# Designing a minibinder against orotate phosphoribosyltransferase

How can a small helical protein hold a surface that is partly greasy and partly charged? This site on orotate phosphoribosyltransferase from Bacillota, an enzyme of pyrimidine synthesis, mixes exposed leucines, polar loops and charged helical residues. A binder has to cover the nonpolar parts while replacing the water it strips from the polar ones. All structures and binding effects described here were computed, and none was measured.

Target sequence: MEERLQTIQSVKNKKVQIGIIPGHYATNHSHVNYYVDMTSIKTSLKMAKEAAHELGSTYANTNIETIICLEGTEILGGFLADYLSQAGINKGEDINLITPELNAVNQMIFRDNTQKKIWGKQVLLLISSASTGKSIRRAVDCLQYYSGKLTAVGAIFSAIDKFDDIPVHALFTAEDLPHYENYLANDCPMCKNGQKVDALINSFGYSKL

Starting binder, 65 residues: GERERDRMADELFDLVLDYLPQFQVAKRAGDTARFEELYAMLEADARPYQEVHPADTAAYLYFIR

The predicted pose of the binder on its target:
């Protein structure tokens, strides 16, 4: 599995990289033919800063008051908020960063002391990856419960380019991958061809079977 | 209902995903006693999902072994 690792550089900034591993992988929503390794963007101070500058360039005209960081994007989100506060419509604003608690069923929980940073605020949702938008819909439903207003979705990797009428801006997309395929688990050609699942994956990594 | 079934499928996936690194450590160490202990623990923890998602539960247990 790991011997098939390839490195993909952002066309806009060669210092921003992901790993990809071709194979047969299962998420809780789908089967995919690539594992996308976003670990370096989440954990390297220098790469996270470069990635945030690349992603933030798309939000010069978007009002953002709060960034919700999901799936280990706190470092990226910190540099993104800093970048946005230095230029454009958000110049000079103190952008709040929230990493929400998750309850036992993976729903976002905002305690009383943090709700005022959500209620009535323009929110950017920052996620690690999106394939079908199902995880975005779950997060947005929770956000709406607390009266936050979704204005933007940012990602490290996304197979979709919009959620409802809101663009999903990602550092890497399915077009950056050779022949990216995403299937429902019950309608997967790799399963039908008898190809063994290489690993179970989530936004933080993989576990081999 | 259908929402409950979907929630339980997600929970089963996460349960298996959290066990897999522990199985990998036991395999690398050649620790068959630990492997069997983990397998029994997973079987017990997966039991609530067996009734709702019997095929998925069986597939996970088969592929781990």
């Amino acid at each position: 599995m790991e011997e098939r690792l390839q490195t993909i550089q952002s066309v806009k900034n060669k210092k921003v990289q992901i790993g990809i591993i071709p194979g047969h992988y299962a998420t809780n929503h789908s089967h995919v033919n690539y594992y996308v390794d976003m670990t370096s963007i989440k954990t390297s101070l220098k790469m996270a800063k470069e990635a945030a500058h690349e992603l933030g360039s798309t939000y010069a005209n978007t009002n953002i008051e709060t960034i919700i960081c999901l799936e280990g994007t706190e470092i990226l989100g910190g540099f993104l908020a800093d970048y946005l506060s230095q230029a454009g419509i958000n110049k000079g604003e103190d952008i709040n960063l929230i990493t929400p608690e998750l309850n036992a069923v993976n729903q976002m929980i905002f305690r009383d002391n943090t709700q005022k940073k959500i209620w009535g605020k323009q929110v950017l949702l920052l996620i690690s990856s999106a394939s079908t938008g199902k995880s975005i819909r779950r997060a947005v439903d929770c956000l709406q419960y607390y009266s936050g207003k979704l204005t933007a979705v940012g990602a490290i990797f996304s197979a979709i380019d919009k959620f409802d009428d809101i663009p999903v801006h990602a550092l890497f997309t399915a077009e950056d991958l050779p022949h990216y395929e995403n299937y429902l688990a019950n309608d997967c050609p790799m399963c039908k061809n008898g190809q063994k699942v290489d690993a179970l994956i989530n936004s933080f990594g993989y576990s081999k079977l | 209902g259908e929402r409950e079934r979907d929630r339980m499928a997600d929970e089963l996936f996460d349960l298996v995903l959290d066990y897999l690194p522990q199985f990998q450590v036991a395999k690398r160490a050649g620790d068959t006693a630990r492997f069997e202990e983990l397998y029994a623990m997973l079987e017990a923890d997966a039991r609530p999902y067996q009734e709702v998602h019997p095929a998925d539960t069986a597939a996970y247990l088969y592929f781990i072994r």

At the start, the binder's first helix made most of the contacts. Its Phe13, Val16, Leu17 and Leu20 gathered around target Leu200, joined by Tyr60 from the third helix, while its Asp10 formed a salt bridge with target Arg138. Each variant was made from the best design so far and compared with it.

1. Glu11Arg reversed the charge of a first-helix residue that only grazed target Val105. Predicted binding was essentially unchanged, and the starting design was retained. Arginine made the same glancing contact, suggesting that charge mattered little at this edge of the interface.

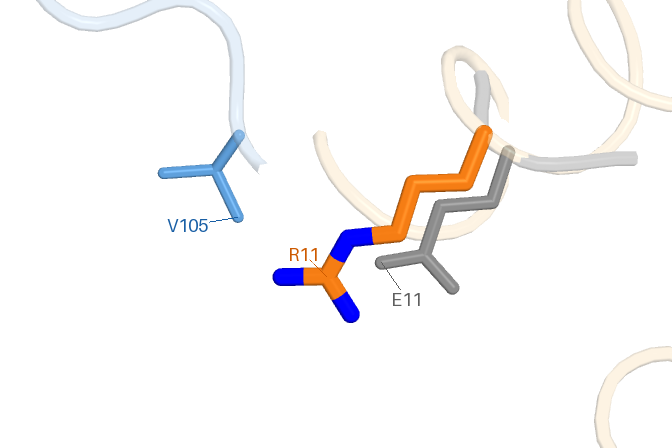
Glu11Arg beside target Val105, with the old side chain gray, the new one orange and target residues blue. Each close-up shows one of several predicted models, with close polar atoms joined by dashes; a bond that most other predictions lack is treated as absent in the text.

2. Pro21Glu/Ala40Glu replaced a first-helix proline that brushed target Ser207 and a second-helix alanine with no lasting target contact. Predicted affinity was higher, and both changes were carried forward. Neither glutamate touched the target steadily, but binder Arg3 gained a salt bridge to target Asp141, and binder Asp6 settled against His29 and Lys134. Binder Phe13 and Leu17 lost contact with target Ala26 and Asn202, respectively. Removing a proline may have regularized the helix, although neither change can be credited alone.

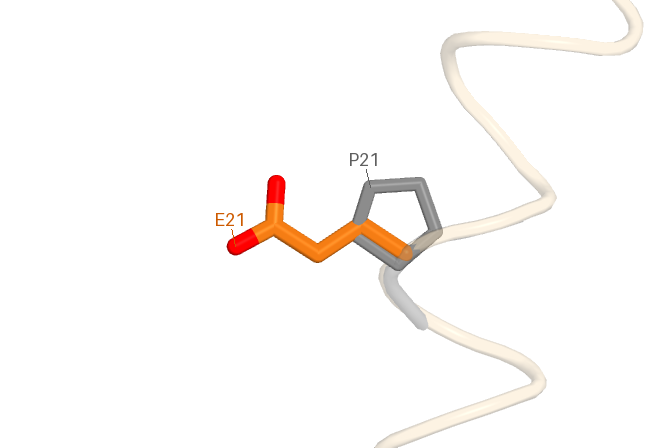
Pro21Glu, with the old binder laid onto the new pose and no target residue near enough to draw.

3. Val25Ala trimmed a first-helix side chain that had no stable contact with the target. Predicted binding was greatly improved, making this the best design so far. Alanine also stayed clear of the target, so its contacts do not explain the gain. It favors a helix more than β-branched valine does, which may have steadied the binding surface.

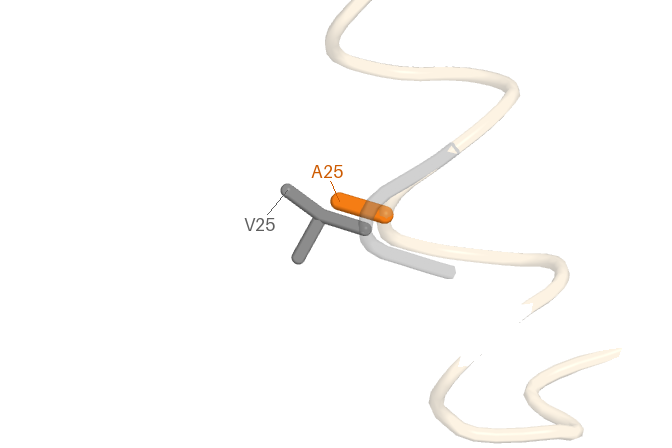
Val25Ala, with no target residue close enough to be drawn.

4. Thr57Ile put a nonpolar side chain at a third-helix position with no regular target partner. The change was computed to be strongly unfavorable and was dropped. Isoleucine found no partner either. Binder Val16 left target Leu200 and binder Ala55 left Ala185 and Asn186, despite new packing by binder Phe13 and Phe63. The binder may have shifted on the site.

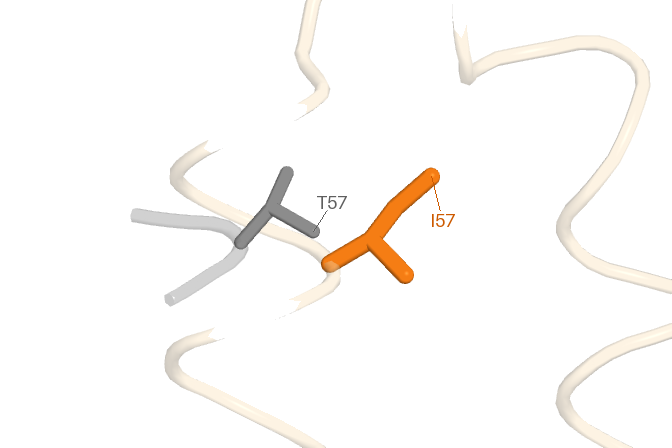
Thr57Ile, with no target residue within drawing range.

5. Asp6Gln neutralized a first-helix residue that lay against target His29 and formed a salt bridge with Lys134. Predicted affinity was much lower, and the complex could not be modelled with confidence. Glutamine can form hydrogen bonds but cannot balance the lysine's charge, a plausible reason for the loss.

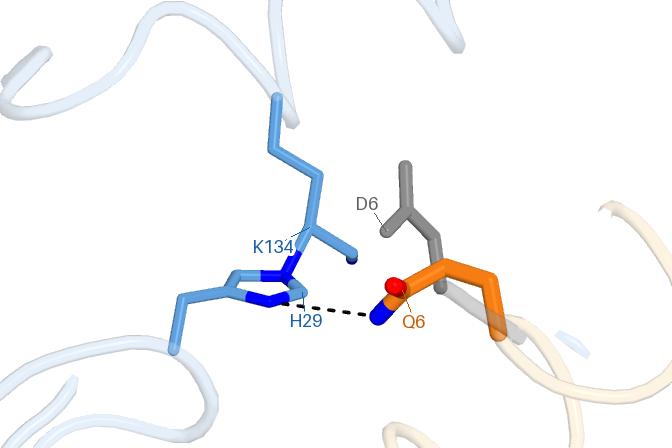
Asp6Gln with target His29 and Lys134.

6. Phe13His exchanged the ring that rested on target Thr27, Asn28, Leu200 and Ile201 for a smaller, polar one. This was predicted to be very harmful, and no reliable binding arrangement emerged. Histidine is costlier to take out of water and probably covered the nonpolar patch less well.

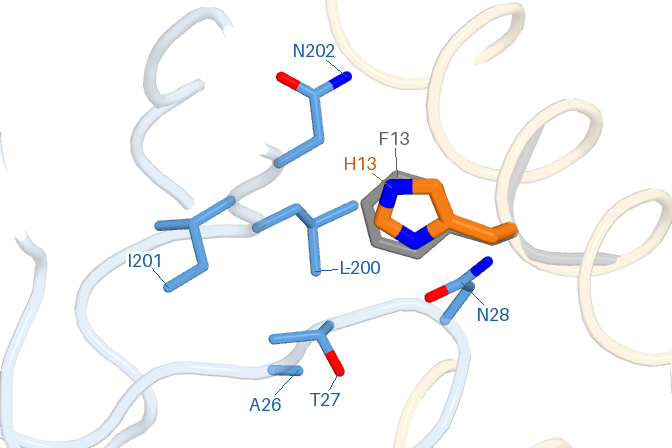
Phe13His laid onto the earlier design's pose, with target residues including Thr27, Asn28, Leu200 and Ile201.

7. Asp14Asn removed a first-helix charge that by then only skimmed target Asn106. The variant was far inferior by the computed score. Asparagine lightly touched Ala104 and Asn106, which explains little. Farther away, binder Ala55 lost its packing and binder Tyr60 lost a hydrogen bond to the backbone of target Thr27, while Phe13 and Phe63 gained contacts. The effect may therefore have been indirect.

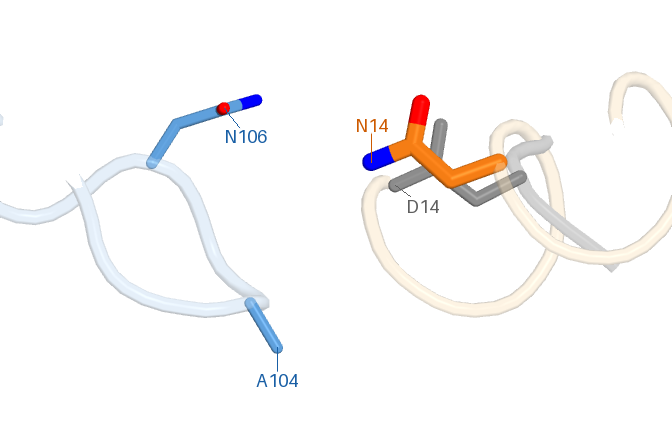
Asp14Asn near target Ala104 and Asn106.

8. Phe13Asn placed a small amide where the phenyl ring met target Thr27, Asn28, Leu200 and Ile201. Predicted binding was sharply reduced, leaving the binder's placement uncertain. Together with the histidine result, this suggested that the position needs a large hydrophobic side chain.

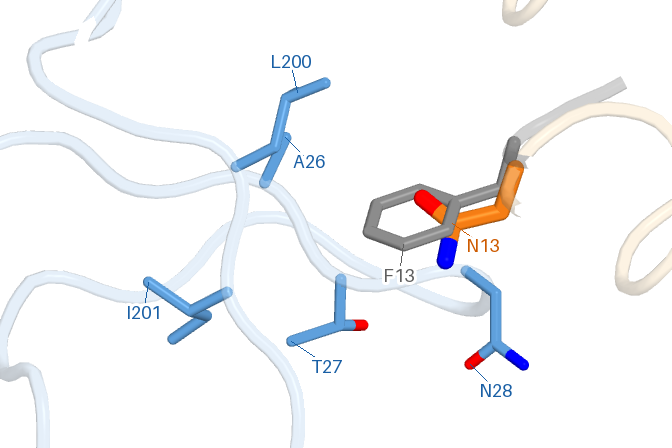
Phe13Asn among target Ala26, Thr27, Asn28, Leu200 and Ile201.

9. Val16Ile added one methylene group to a first-helix residue in contact with target Leu200. Predicted affinity fell a long way. Isoleucine still reached Leu200, but binder Ala55 lost its hold on target Ala185 and Asn186, and Tyr60 lost its hydrogen bond to Thr27. The extra bulk may have nudged the third helix out of place.

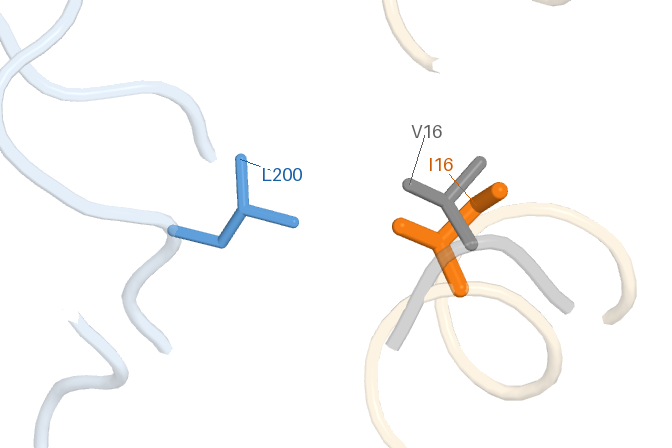
Val16Ile against target Leu200.

10. Ala9Val enlarged a first-helix residue that sat just within reach of target Asn28 and His29. It was computed to be highly unfavorable, and the prediction gave no dependable complex. A branched side chain may have crowded this target loop, weakened the binder's helix, or both.

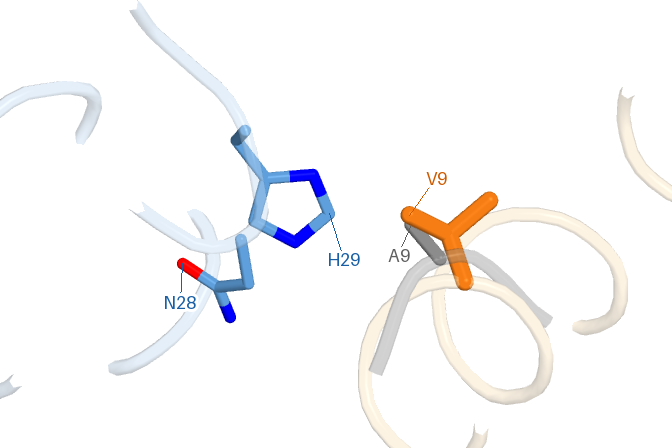
Ala9Val next to target Asn28 and His29.

11. Asp10Thr/Leu20Arg altered both ends of the first-helix interface. Asp10 had hydrogen bonded to target Asn28 and His29 and paired with Arg138, while Leu20 had leaned on Leu200, Ser207 and Leu209. Together the changes were predicted to be severely harmful, with no trustworthy pose. Losing the salt bridge or putting a charge among leucines could each have been responsible.

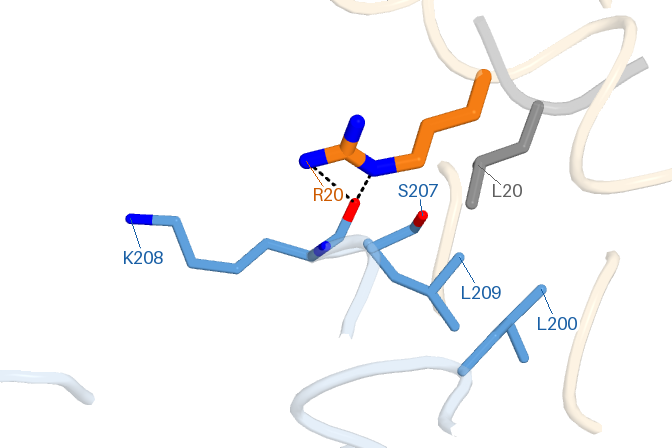
Leu20Arg with target Leu200, Ser207, Lys208 and Leu209.

12. Ala59Pro introduced proline into the third helix, where alanine had made slight contact with target His31. Predicted binding was greatly reduced, and the binder could not be confidently placed. Proline lacks the backbone NH used in helical hydrogen bonds, so it may have distorted the segment carrying binder Tyr60 and Phe63.

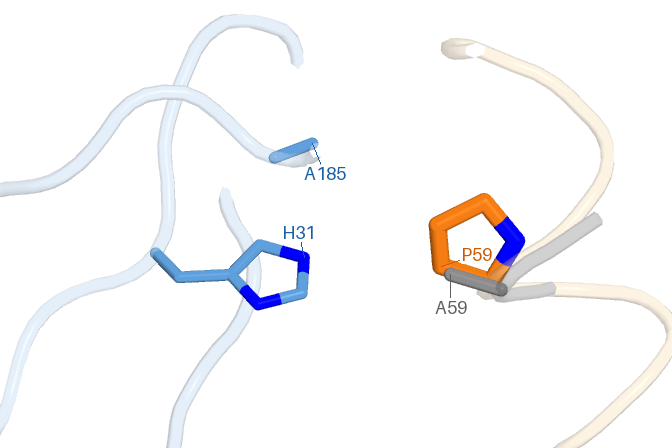
Ala59Pro near target His31 and Ala185.

13. Phe63Gln replaced a third-helix ring that nestled against target Cys191, Lys196 and Val197. Predicted affinity was lower. Glutamine packed against Lys196, Val197 and Leu209 and hydrogen bonded to the Val197 backbone. Binder Asp56 gained a hydrogen bond to target His31, while binder Tyr60 picked up Ala26 but lost its bond to Thr27. The new polar contacts apparently did not repay the loss of the ring.

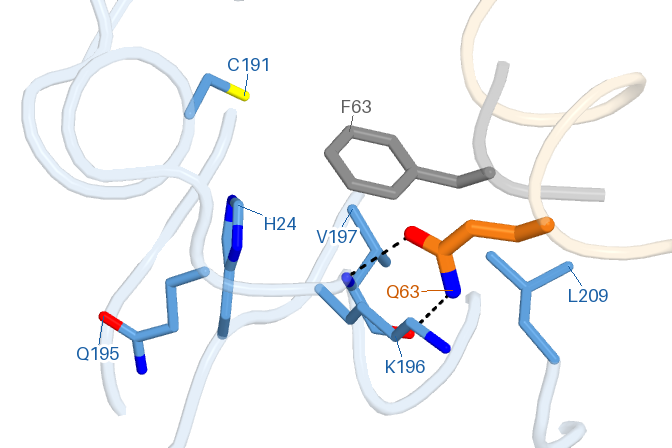
Phe63Gln with target residues including Cys191, Lys196, Val197 and Leu209.

14. Asp10Pro removed the carboxylate that engaged target Asn28, His29 and Arg138. By the computed score this variant was much inferior, and its docking was unresolved. Proline offers no side-chain hydrogen bonds and probably strained the first helix as well.

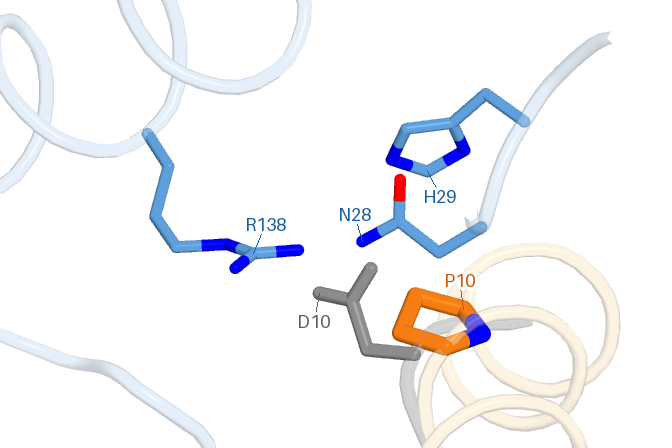
Asp10Pro with target Asn28, His29 and Arg138.

15. Asp10Asn kept the shape of the same partner of Asn28, His29 and Arg138, but without its charge. The change was computed to be very unfavorable, again without a credible pose. Because the two side chains are so alike in size, the result pointed to the negative charge facing target Arg138.

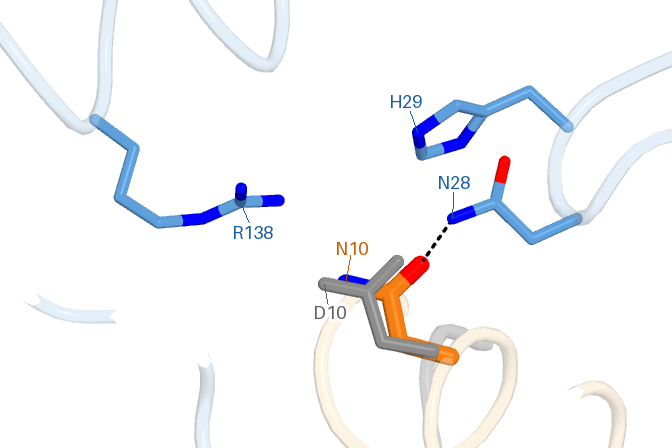
Asp10Asn facing target Asn28, His29 and Arg138.

16. Tyr62Asp swapped a third-helix aromatic residue with no persistent target contact for a short acid. Predicted binding was improved, and this became the best design so far. Asp62 made a backbone hydrogen bond with target Lys196. Binder Lys27 bonded to the backbone of target Leu209, and binder Phe35 packed against that leucine. Binder Phe63 traded Cys191 and Lys196 for Ala199, while binder Leu20 left Leu200. The gain probably came from a closer fit around the target's C-terminal end.

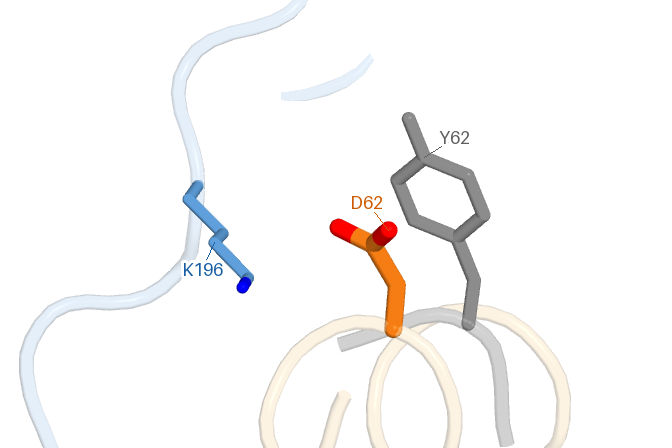
Tyr62Asp beside target Lys196.

17. Asp6Arg reversed the charge that had rested on target His29 and paired with Lys134. It was predicted to be harmful and was not kept. Arginine only grazed target Arg138, and binder Asp10 lost its hydrogen bond to His29. As with glutamine, the missing salt bridge was a likely cause. The penalty was smaller this time, but the parent design differed.

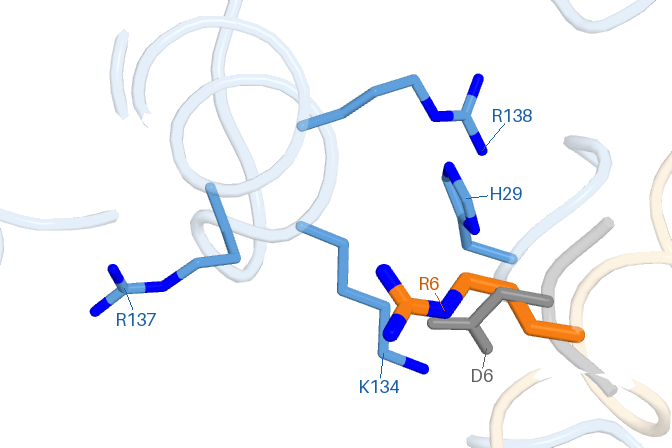
Asp6Arg among target His29, Lys134, Arg137 and Arg138.

18. Asp10His/Ala59Ser replaced the acid bound to target Asn28, His29 and Arg138, along with the alanine that brushed His31. Predicted affinity was lower, so neither change was retained. His10 packed against and hydrogen bonded to Asn28 and Arg138, but made no salt bridge. Ser59 only skimmed His31, Ala185 and Cys191, and binder Asp6 lost contact with His29. Histidine may have partly stood in for aspartate, though the two changes cannot be separated.

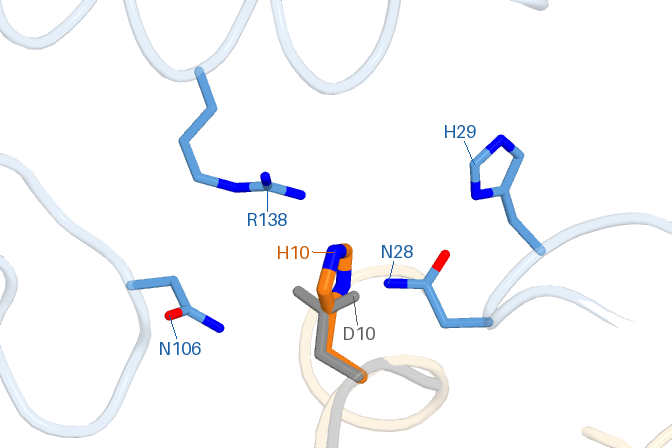
Asp10His with target Asn28, His29, Asn106 and Arg138.

The best design overall came from variant 16 and carried Pro21Glu/Val25Ala/Ala40Glu/Tyr62Asp. Its predicted binding was greatly improved over the start, and its interface was modelled with confidence. All four changes replaced residues that had little or no contact with the target.

Final binder: GERERDRMADELFDLVLDYLEQFQAAKRAGDTARFEELYEMLEADARPYQEVHPADTAAYLDFIR

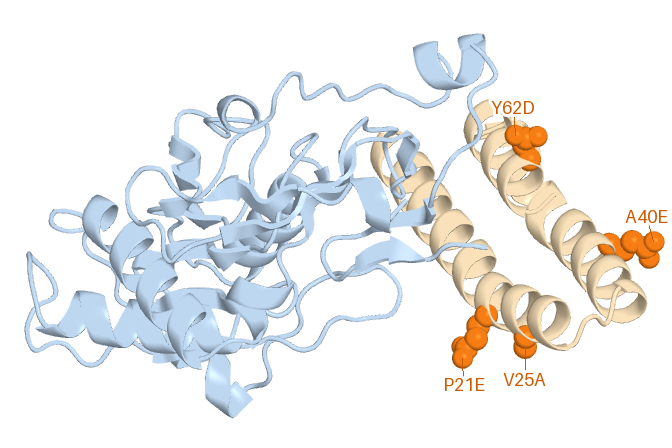
The final complex, with the target pale blue, the binder pale orange and side chains that differ from the start as orange spheres.

For this target, the predictions favor aspartates at binder positions 6 and 10, facing target Lys134, Arg138 and the Asn28–His29 loop. In the final model, binder Glu2 and Arg3 extended this network to Lys134 and Asp141. Target Leu200 is best covered by hydrophobic side chains, with phenylalanine at binder position 13 and valine at 16, supported by Leu17 and Tyr60. Toward target Leu209, the favored arrangement has binder Leu20, Phe35, Phe63 and Ile64 supplying packing, with Gln24, Lys27 and Asp62 making backbone hydrogen bonds to Lys208, Leu209 and Lys196. Away from the interface, alanine is preferred to valine at position 25.

The predictions argue against losing the acids at 6, 10 or 14, putting polar residues at 13 or 63, adding bulk at 9 or 16, placing isoleucine at 57, or introducing proline at helical positions 10 and 59.